# Fitting a minibinder to a DUF2808 domain

An exposed protein surface poses a chemical problem: a binder must cover its nonpolar patches while replacing the hydrogen bonds that its charged groups and backbone make with water. Here the surface belonged to a bacterial DUF2808 domain-containing protein, and the binder was a helical miniprotein of 92 residues.

Target sequence: MIRSLFSLTLVLAMALPACAEESAVHAIALDGGKPAVVSGNISSGKKIPLDWAAKSSVACFPGTRFEMFDGNHVFYRVELPARSEMKIKLVPRDRSKVINLYALRQGAGGDQPVPPDVDSAISAEASYPLYAKTGTRTIKNPDDGTRKIDFISVNKPYSILIGVAGGKGSVEGEYELSVAVDKR

Starting binder: GRQERAIRRLMIRLVELMENPSSDPAERRRAARELARELAREIDAVARGLPSREARRLFLQEVRRKVPGQGEPQVRVFRRELQRLVDEIERR

Structure prediction before any mutation:
Amino acid sequence: MIRSLFSLTLVLAMALPACAEESAVHAIALDGGKPAVVSGNISSGKKIPLDWAAKSSVACFPGTRFEMFDGNHVFYRVELPARSEMKIKLVPRDRSKVINLYALRQGAGGDQPVPPDVDSAISAEASYPLYAKTGTRTIKNPDDGTRKIDFISVNKPYSILIGVAGGKGSVEGEYELSVAVDKR
Amino acid sequence: GRQERAIRRLMIRLVELMENPSSDPAERRRAARELARELAREIDAVARGLPSREARRLFLQEVRRKVPGQGEPQVRVFRRELQRLVDEIERR
């Protein structure tokens, strides 16, 4: 037996399914400074483990608000040029749906990791509803479902990984995602 | 407005700290704490100019959302110090 031939066949067959699942990151191209607008639905994504974020130095995401990101996740990637400002906006089509936004600032060029395969040291921003209750009173923050994240670059470019995630276990919900980049 | 410009200046200066760190770890931490203190003074000035306690609370909540979660040691020092100072401002 020709153990090496059998072993090589098994390794190759097992690797192919994993590669097929990694195509879930959608590229966003910014054309001539015009905002990019993408329509989507979190039903096209899947739930992911969130322990990578619980170990993060990022306050509140999602180590203290896990339930706001425990539904389906859809990923996008967009480049942030040097000396620029990026505005990311998410609007649920049904504003009563709990759909939230996060983004990771990663290095430009080459392959960058995608959740859940990220290290907790990766820089992140998040946008989700915050509610406060003070004593016997409930203080409501205005919340129309819109989620926003901004990034600024100085002398270095970055690769921004955007996550659109259902909250409270949500696995379905239409949204519009827009990304604008302006030179500084 | 004024609040947005203050937050924008904060983000620019923080990104500069990340991109051009001193080679000396102690200097990186000192710069991070000083940036946090300088920025807290700007935040306090903006907060004192707001017309209500609710407006002030919402502004400080937005500031907390903009505090970066980067893993670099100097960014963690900046974040810890700024969060402490913002909490002090809110308690006033």

All structures and effects on binding were computed, not measured. Each variant was made from the best design so far, the incumbent, and compared with it. Substitutions always refer to the binder.

## 1. Positions 12 and 57

The first variant combined I to Y at position 12, in helix 1, with R to E at position 57, in helix 3. I12 had packed against target I152 and R184, and R57 had hydrogen-bonded to target N141.

Predicted binding was essentially unchanged, so the starting design stayed. Y12 kept both contacts and added a hydrogen bond to R184, while E57 lay against target I139 instead. A gain and a loss may have cancelled.

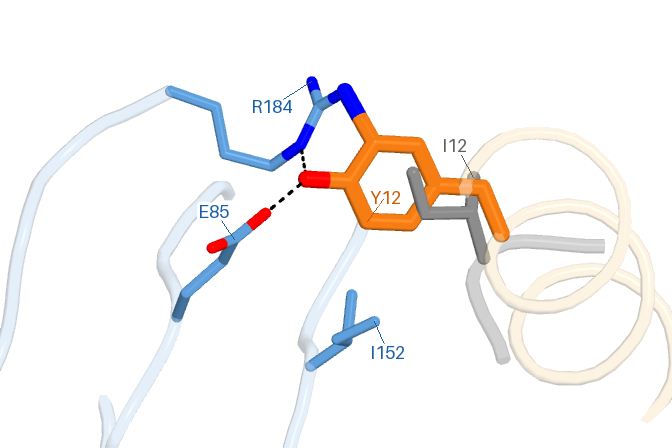
I to Y at position 12 near target E85, I152 and R184, with the old side chain gray, the new one orange and target residues blue. In every panel, a dashed line is a polar contact in that particular model; a bond that most other predictions lack is treated as absent in the text.

## 2. Positions 8 and 15

Helix 1 received R to Q at position 8 and V to Y at position 15. R8 had formed a salt bridge with target E85, and V15 had rested on target V154.

The variant was inferior by the score and could not be placed reliably on the target. Either the lost charge or the bulky ring could have been responsible.

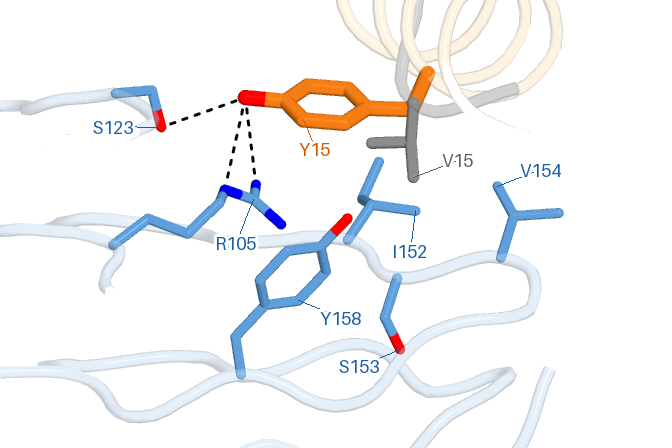
V to Y at position 15, with target I152, V154 and Y158.

## 3. Positions 8 and 19

Next came R to A at position 8 and E to T at position 19. R8 had paired with target E85. E19, also in helix 1, had hydrogen-bonded to target Y158 and the backbone of target V154, N155 and K156.

Predicted binding was greatly reduced, and the model gave no trustworthy complex. Both replacements were probably too short to reach the former partners.

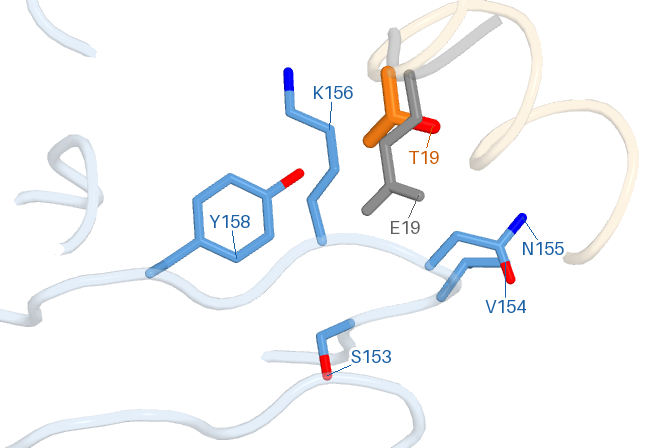
E to T at position 19, overlaid on the incumbent's pose, with target V154, N155, K156 and Y158.

## 4. Position 19

E to D at position 19 shortened the side chain that had reached target Y158 and the 154–156 loop.

This alone was predicted to impair binding, and left the binder's placement uncertain. Since the charge was preserved, the site apparently also required glutamate's reach.

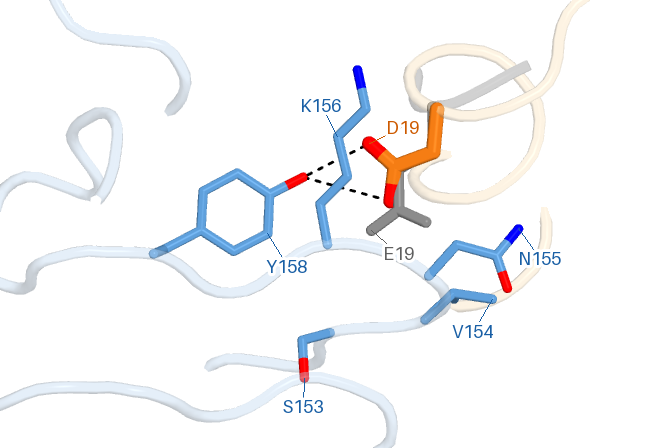
E to D at position 19, with target N155, K156 and Y158.

## 5. Position 54

E to R at position 54 reversed a charge in helix 3 that had only grazed target I139 and K140.

Predicted binding was greatly improved, and this variant became the incumbent. R54 also brushed target N141 and P142, and binder Q70 gained packing on target S57 and V58. Such light contacts did not explain so large a gain.

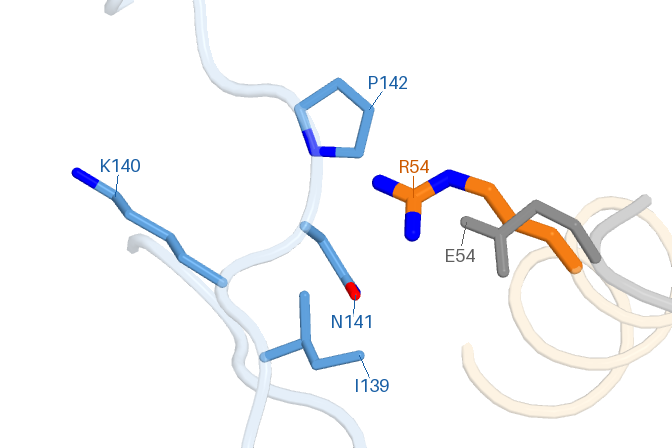
E to R at position 54, with target I139, K140, N141 and P142.

## 6. Positions 19 and 54

This variant paired E to K at position 19 with R to Q at position 54. E19 had bonded to target Y158 and the N155 and K156 backbone, while R54 had skimmed target residues 139–142.

It was far inferior by the score, with no dependable binding geometry. Lysine cannot accept hydrogen bonds as a carboxylate does, though losing R54 may also have mattered.

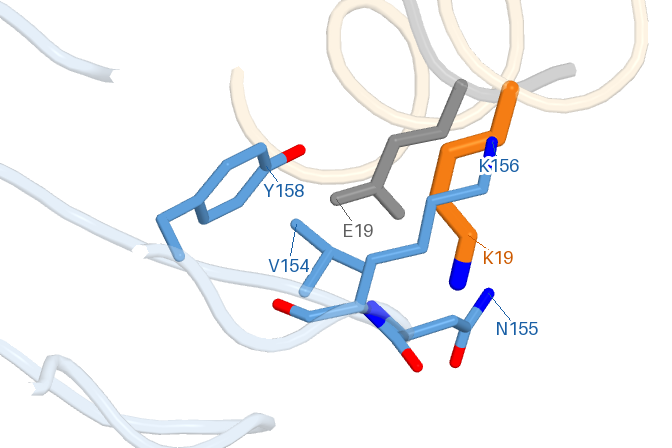
E to K at position 19, overlaid on the incumbent's pose, with target N155, K156 and Y158.

## 7. Position 70

Q to H at position 70 altered the loop after helix 3. Q70 had packed along target residues 56–59 and hydrogen-bonded to the backbone of target A121 and I122.

Predicted binding was reduced. H70 packed only on target I122 and S123, suggesting that the ring could not reproduce the flexible amide's bonds.

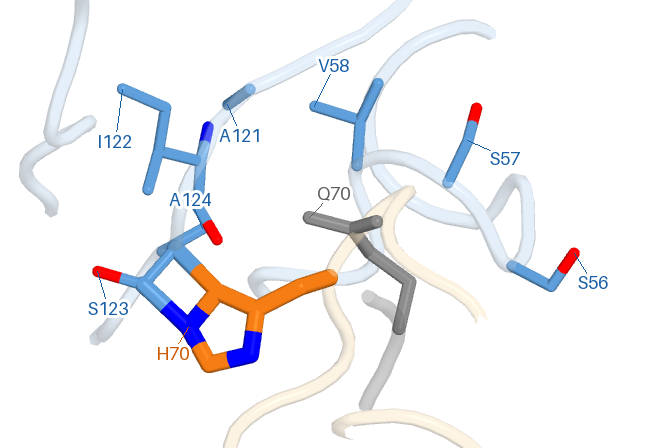
Q to H at position 70, with target S57, A121, I122 and S123.

## 8. Positions 12 and 61

I to T at position 12 accompanied Q to K at position 61. I12 had packed on target I152 and R184. Q61, in helix 3, had hydrogen-bonded to target N141 and the Y131 backbone.

The pair was predicted to impair binding severely, and no reliable complex emerged. Less nonpolar surface or the missing amide could each have contributed.

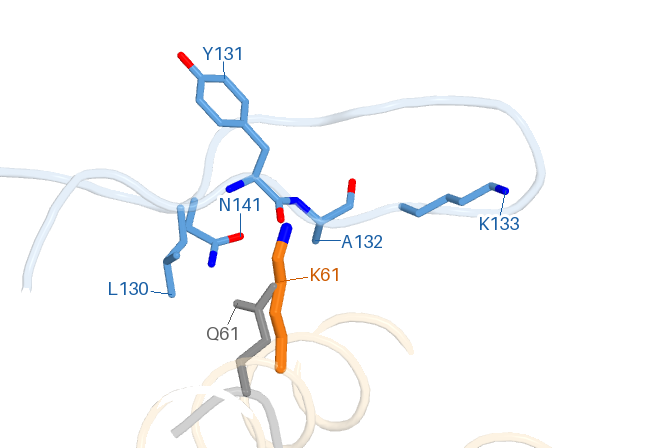
Q to K at position 61, overlaid on the incumbent's pose, with target Y131, K133 and N141.

## 9. Positions 68 and 70

P to Y at position 68, at the end of helix 3, was combined with Q to H at position 70. P68 had touched target S123, and Q70 had linked target residues 56–59 with the A121 and I122 backbone.

The variant was superior by the score, and both substitutions were carried forward. Y68 packed on target A59, F61 and P62, while H70 took over S123. Because histidine alone had been unfavorable, the gain probably depended on tyrosine covering this nonpolar patch.

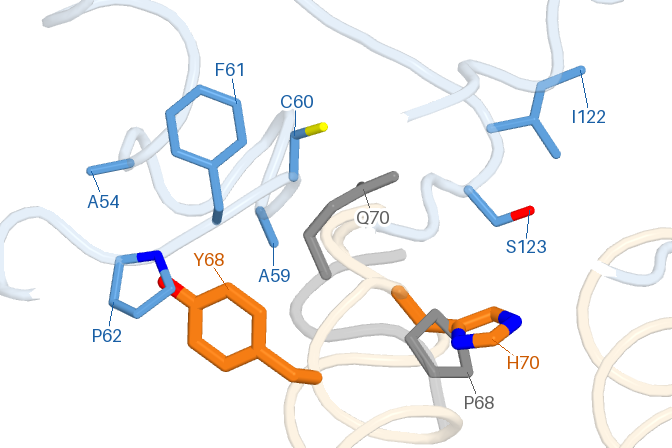
P to Y at position 68 and Q to H at position 70, with target A59, F61, P62 and S123.

## 10. Positions 11 and 76

The substitutions were M to R at position 11 and R to I at position 76. M11, in helix 1, had lain across target D150, F151 and I152. R76, in helix 4, had no lasting target contact.

Predicted binding was reduced. R11 formed a salt bridge with D150 but left F151, and I76 found no steady partner. The ion pair may not have repaid the lost packing, although position 76 could have acted indirectly.

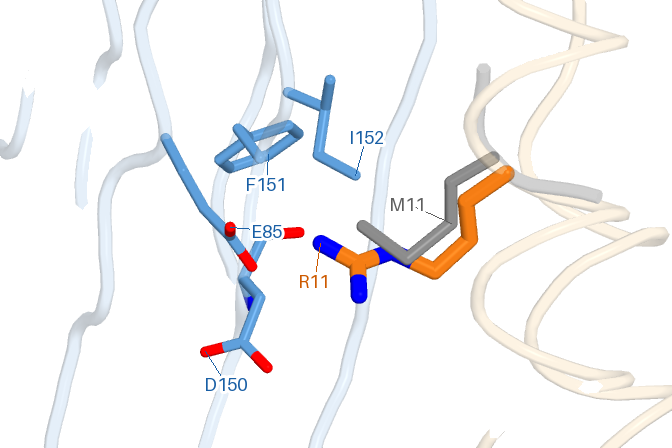
M to R at position 11, with target D150, F151 and I152.

## 11. Positions 54 and 65

Helix 3 received R to E at position 54 and R to D at position 65. R54 had grazed target P142, while R65 had packed on target L130 and bonded to the backbone of target A126 and Y128.

Predicted binding fell sharply. E54 made no steady contact, and D65 merely brushed L130. Aspartate cannot donate hydrogen bonds to backbone carbonyls, but undoing the earlier gain at 54 probably cost something too.

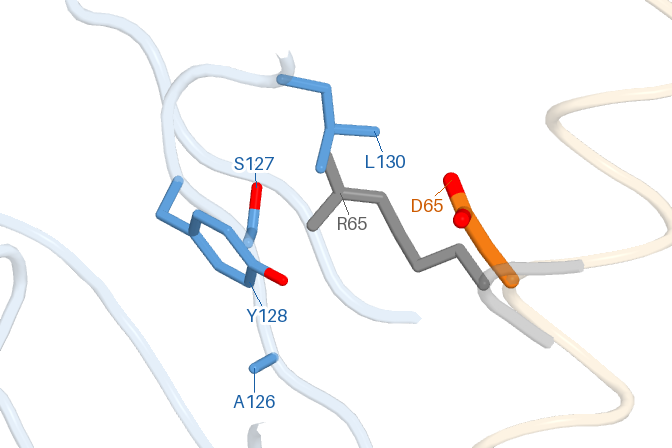
R to D at position 65, with target A126, Y128 and L130.

## 12. Position 58

L to N at position 58 replaced a helix 3 leucine that had packed on target N141.

The result was inferior by the score. N58 scarcely reached N141, so in this setting it apparently surrendered packing without gaining a bond.

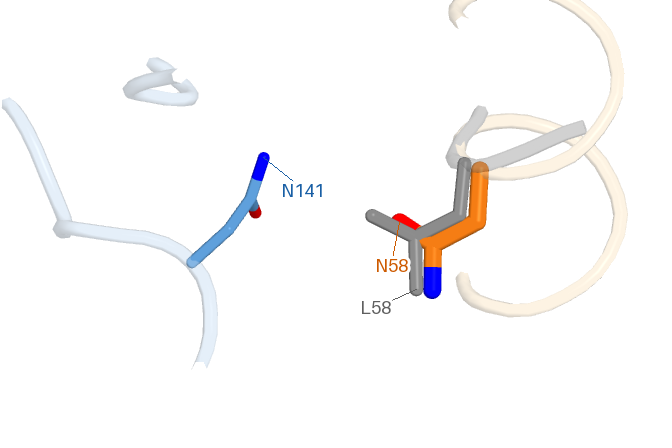
L to N at position 58, with target N141.

## 13. Positions 8 and 11

R to G at position 8 came with M to I at position 11. R8 had paired with target E85, and M11 had covered target residues 150–152.

Together they were predicted to impair binding greatly, and the binder shifted on the target. G8 had no steady contact, and I11 retained only I152. Besides removing the salt bridge, glycine may have loosened the helix.

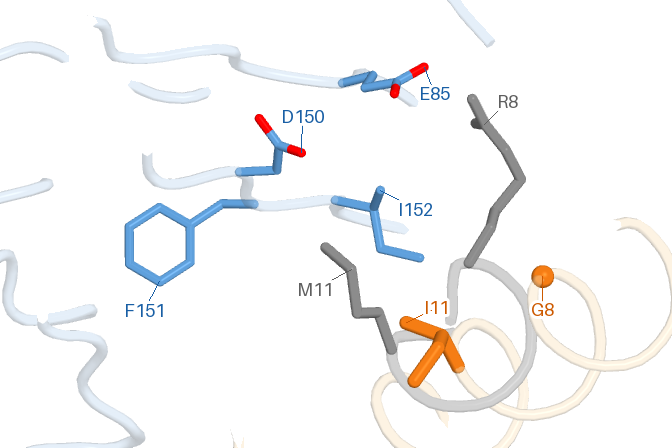
R to G at position 8 and M to I at position 11, with target E85, D150, F151 and I152.

## 14. Positions 19 and 65

This variant carried E to S at position 19 and R to K at position 65. E19 had engaged target N155, K156 and Y158, and R65 had engaged target A126, Y128 and L130.

Predicted binding was much reduced, with no credible placement. Serine's short reach offered one explanation, and lysine's lack of a broad guanidinium donor another.

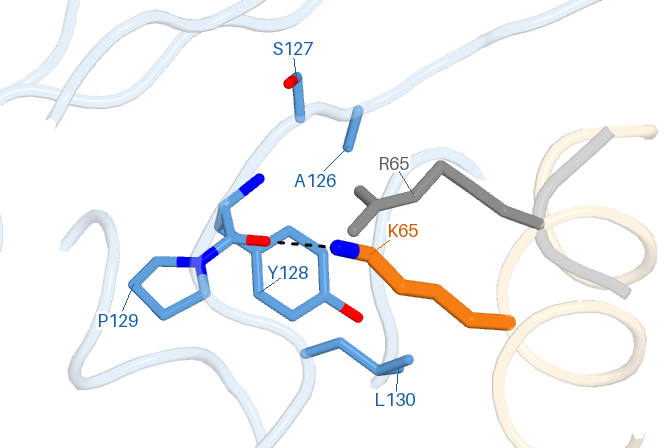
R to K at position 65, with target A126, Y128 and L130.

## 15. Position 71

G to P at position 71 stiffened a loop residue that had lightly touched target residues 56–59.

By the score, the variant was inferior. P71 packed on target S57, I122 and S123, but binder M11 lost target D150 and F151, and binder K66 lost target E125. The rigid loop may have disturbed the fit elsewhere.

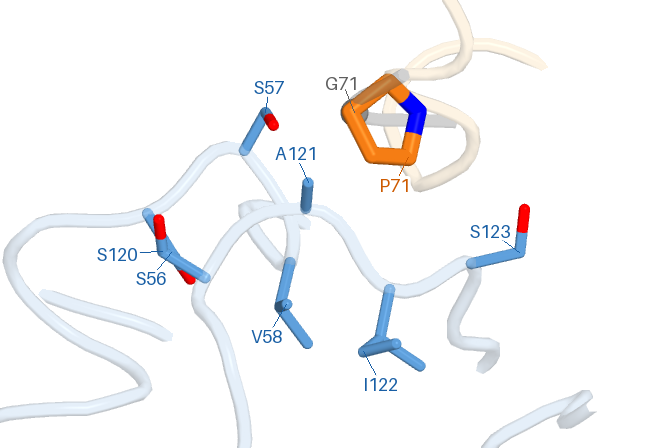
G to P at position 71, with target S57, I122 and S123.

## 16. Positions 57 and 58

R to Y at position 57 was joined by L to N at position 58. R57 had just reached target A132, and L58 had packed on target N141.

Predicted binding was improved, making this the incumbent. Y57 packed on target A132 and K133, and N58 now hydrogen-bonded to N141. Binder R54 gained bonds to N141 and the target K140 backbone, although binder R65 lost its backbone bonds. Since N58 alone had been unfavorable, the ring probably helped seat its polar neighbors.

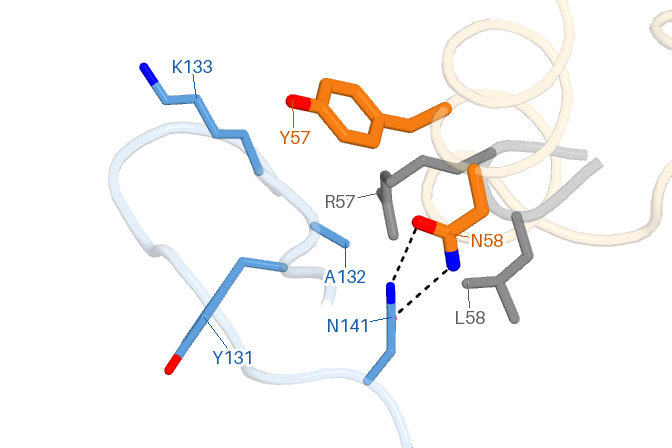
R to Y at position 57 and L to N at position 58, with target A132, K133 and N141.

## 17. Positions 12 and 57

I to V at position 12 was paired with Y to R at position 57. I12 had packed on target I152, and Y57 on target A132 and K133.

The variant was far inferior by the score. V12 still touched I152, but R57 only grazed A132, and binder R54 lost its packing there. Removing the ring was a plausible cause, though the smaller valine could have contributed.

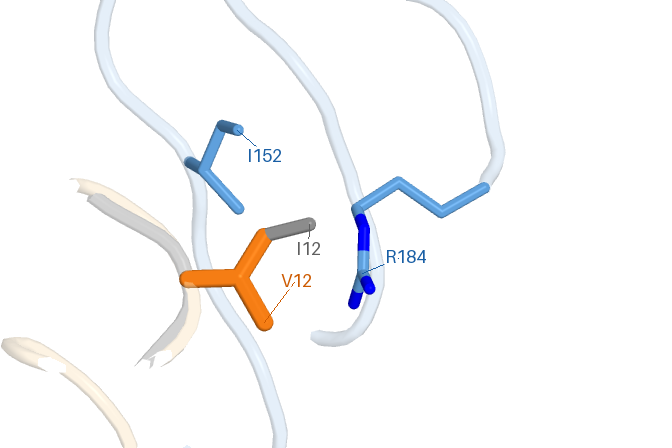
I to V at position 12, with target I152 and R184.

## What the predictions favored

Variant 16 was the best overall, with a confidently modelled interface and predicted binding far superior to the start. It carried R54, Y57, N58, Y68 and H70.

Final binder: GRQERAIRRLMIRLVELMENPSSDPAERRRAARELARELAREIDAVARGLPSRRARYNFLQEVRRKVYGHGEPQVRVFRRELQRLVDEIERR

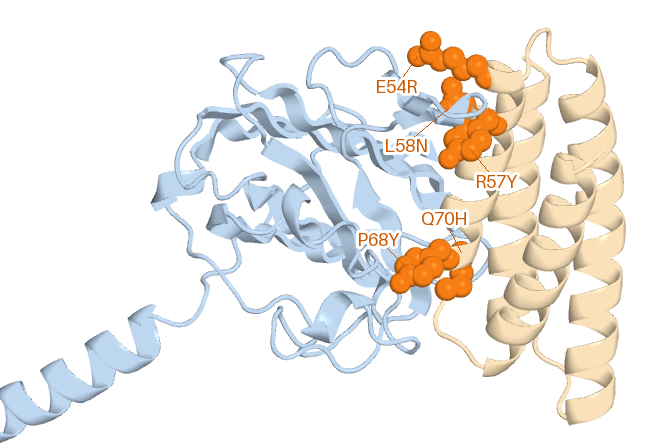
The final complex, with the target pale blue, the binder pale orange and side chains that differ from the start as orange spheres.

On helix 1, the predictions favored glutamate at 19, long enough to bond to the target's 154–156 loop and Y158. They were also consistent with keeping R8 against target E85 and nonpolar side chains at 11, 12 and 15 over target I152 and V154, though none of these was varied alone.

On helix 3, they favored arginine at 54 near target K140 and N141, and tyrosines at 57, against target A132 and K133, and at 68, against target A59, F61 and P62. Binder R65 on target L130 and binder K66 paired with target E125 added further contacts. N58 and H70 were supported only alongside their neighboring tyrosines.

The changes to avoid, by these predictions, were shortening E19, putting proline at 71, and introducing N58 or H70 alone. Replacing R8 or R65 also looked risky, although that evidence came only from paired substitutions.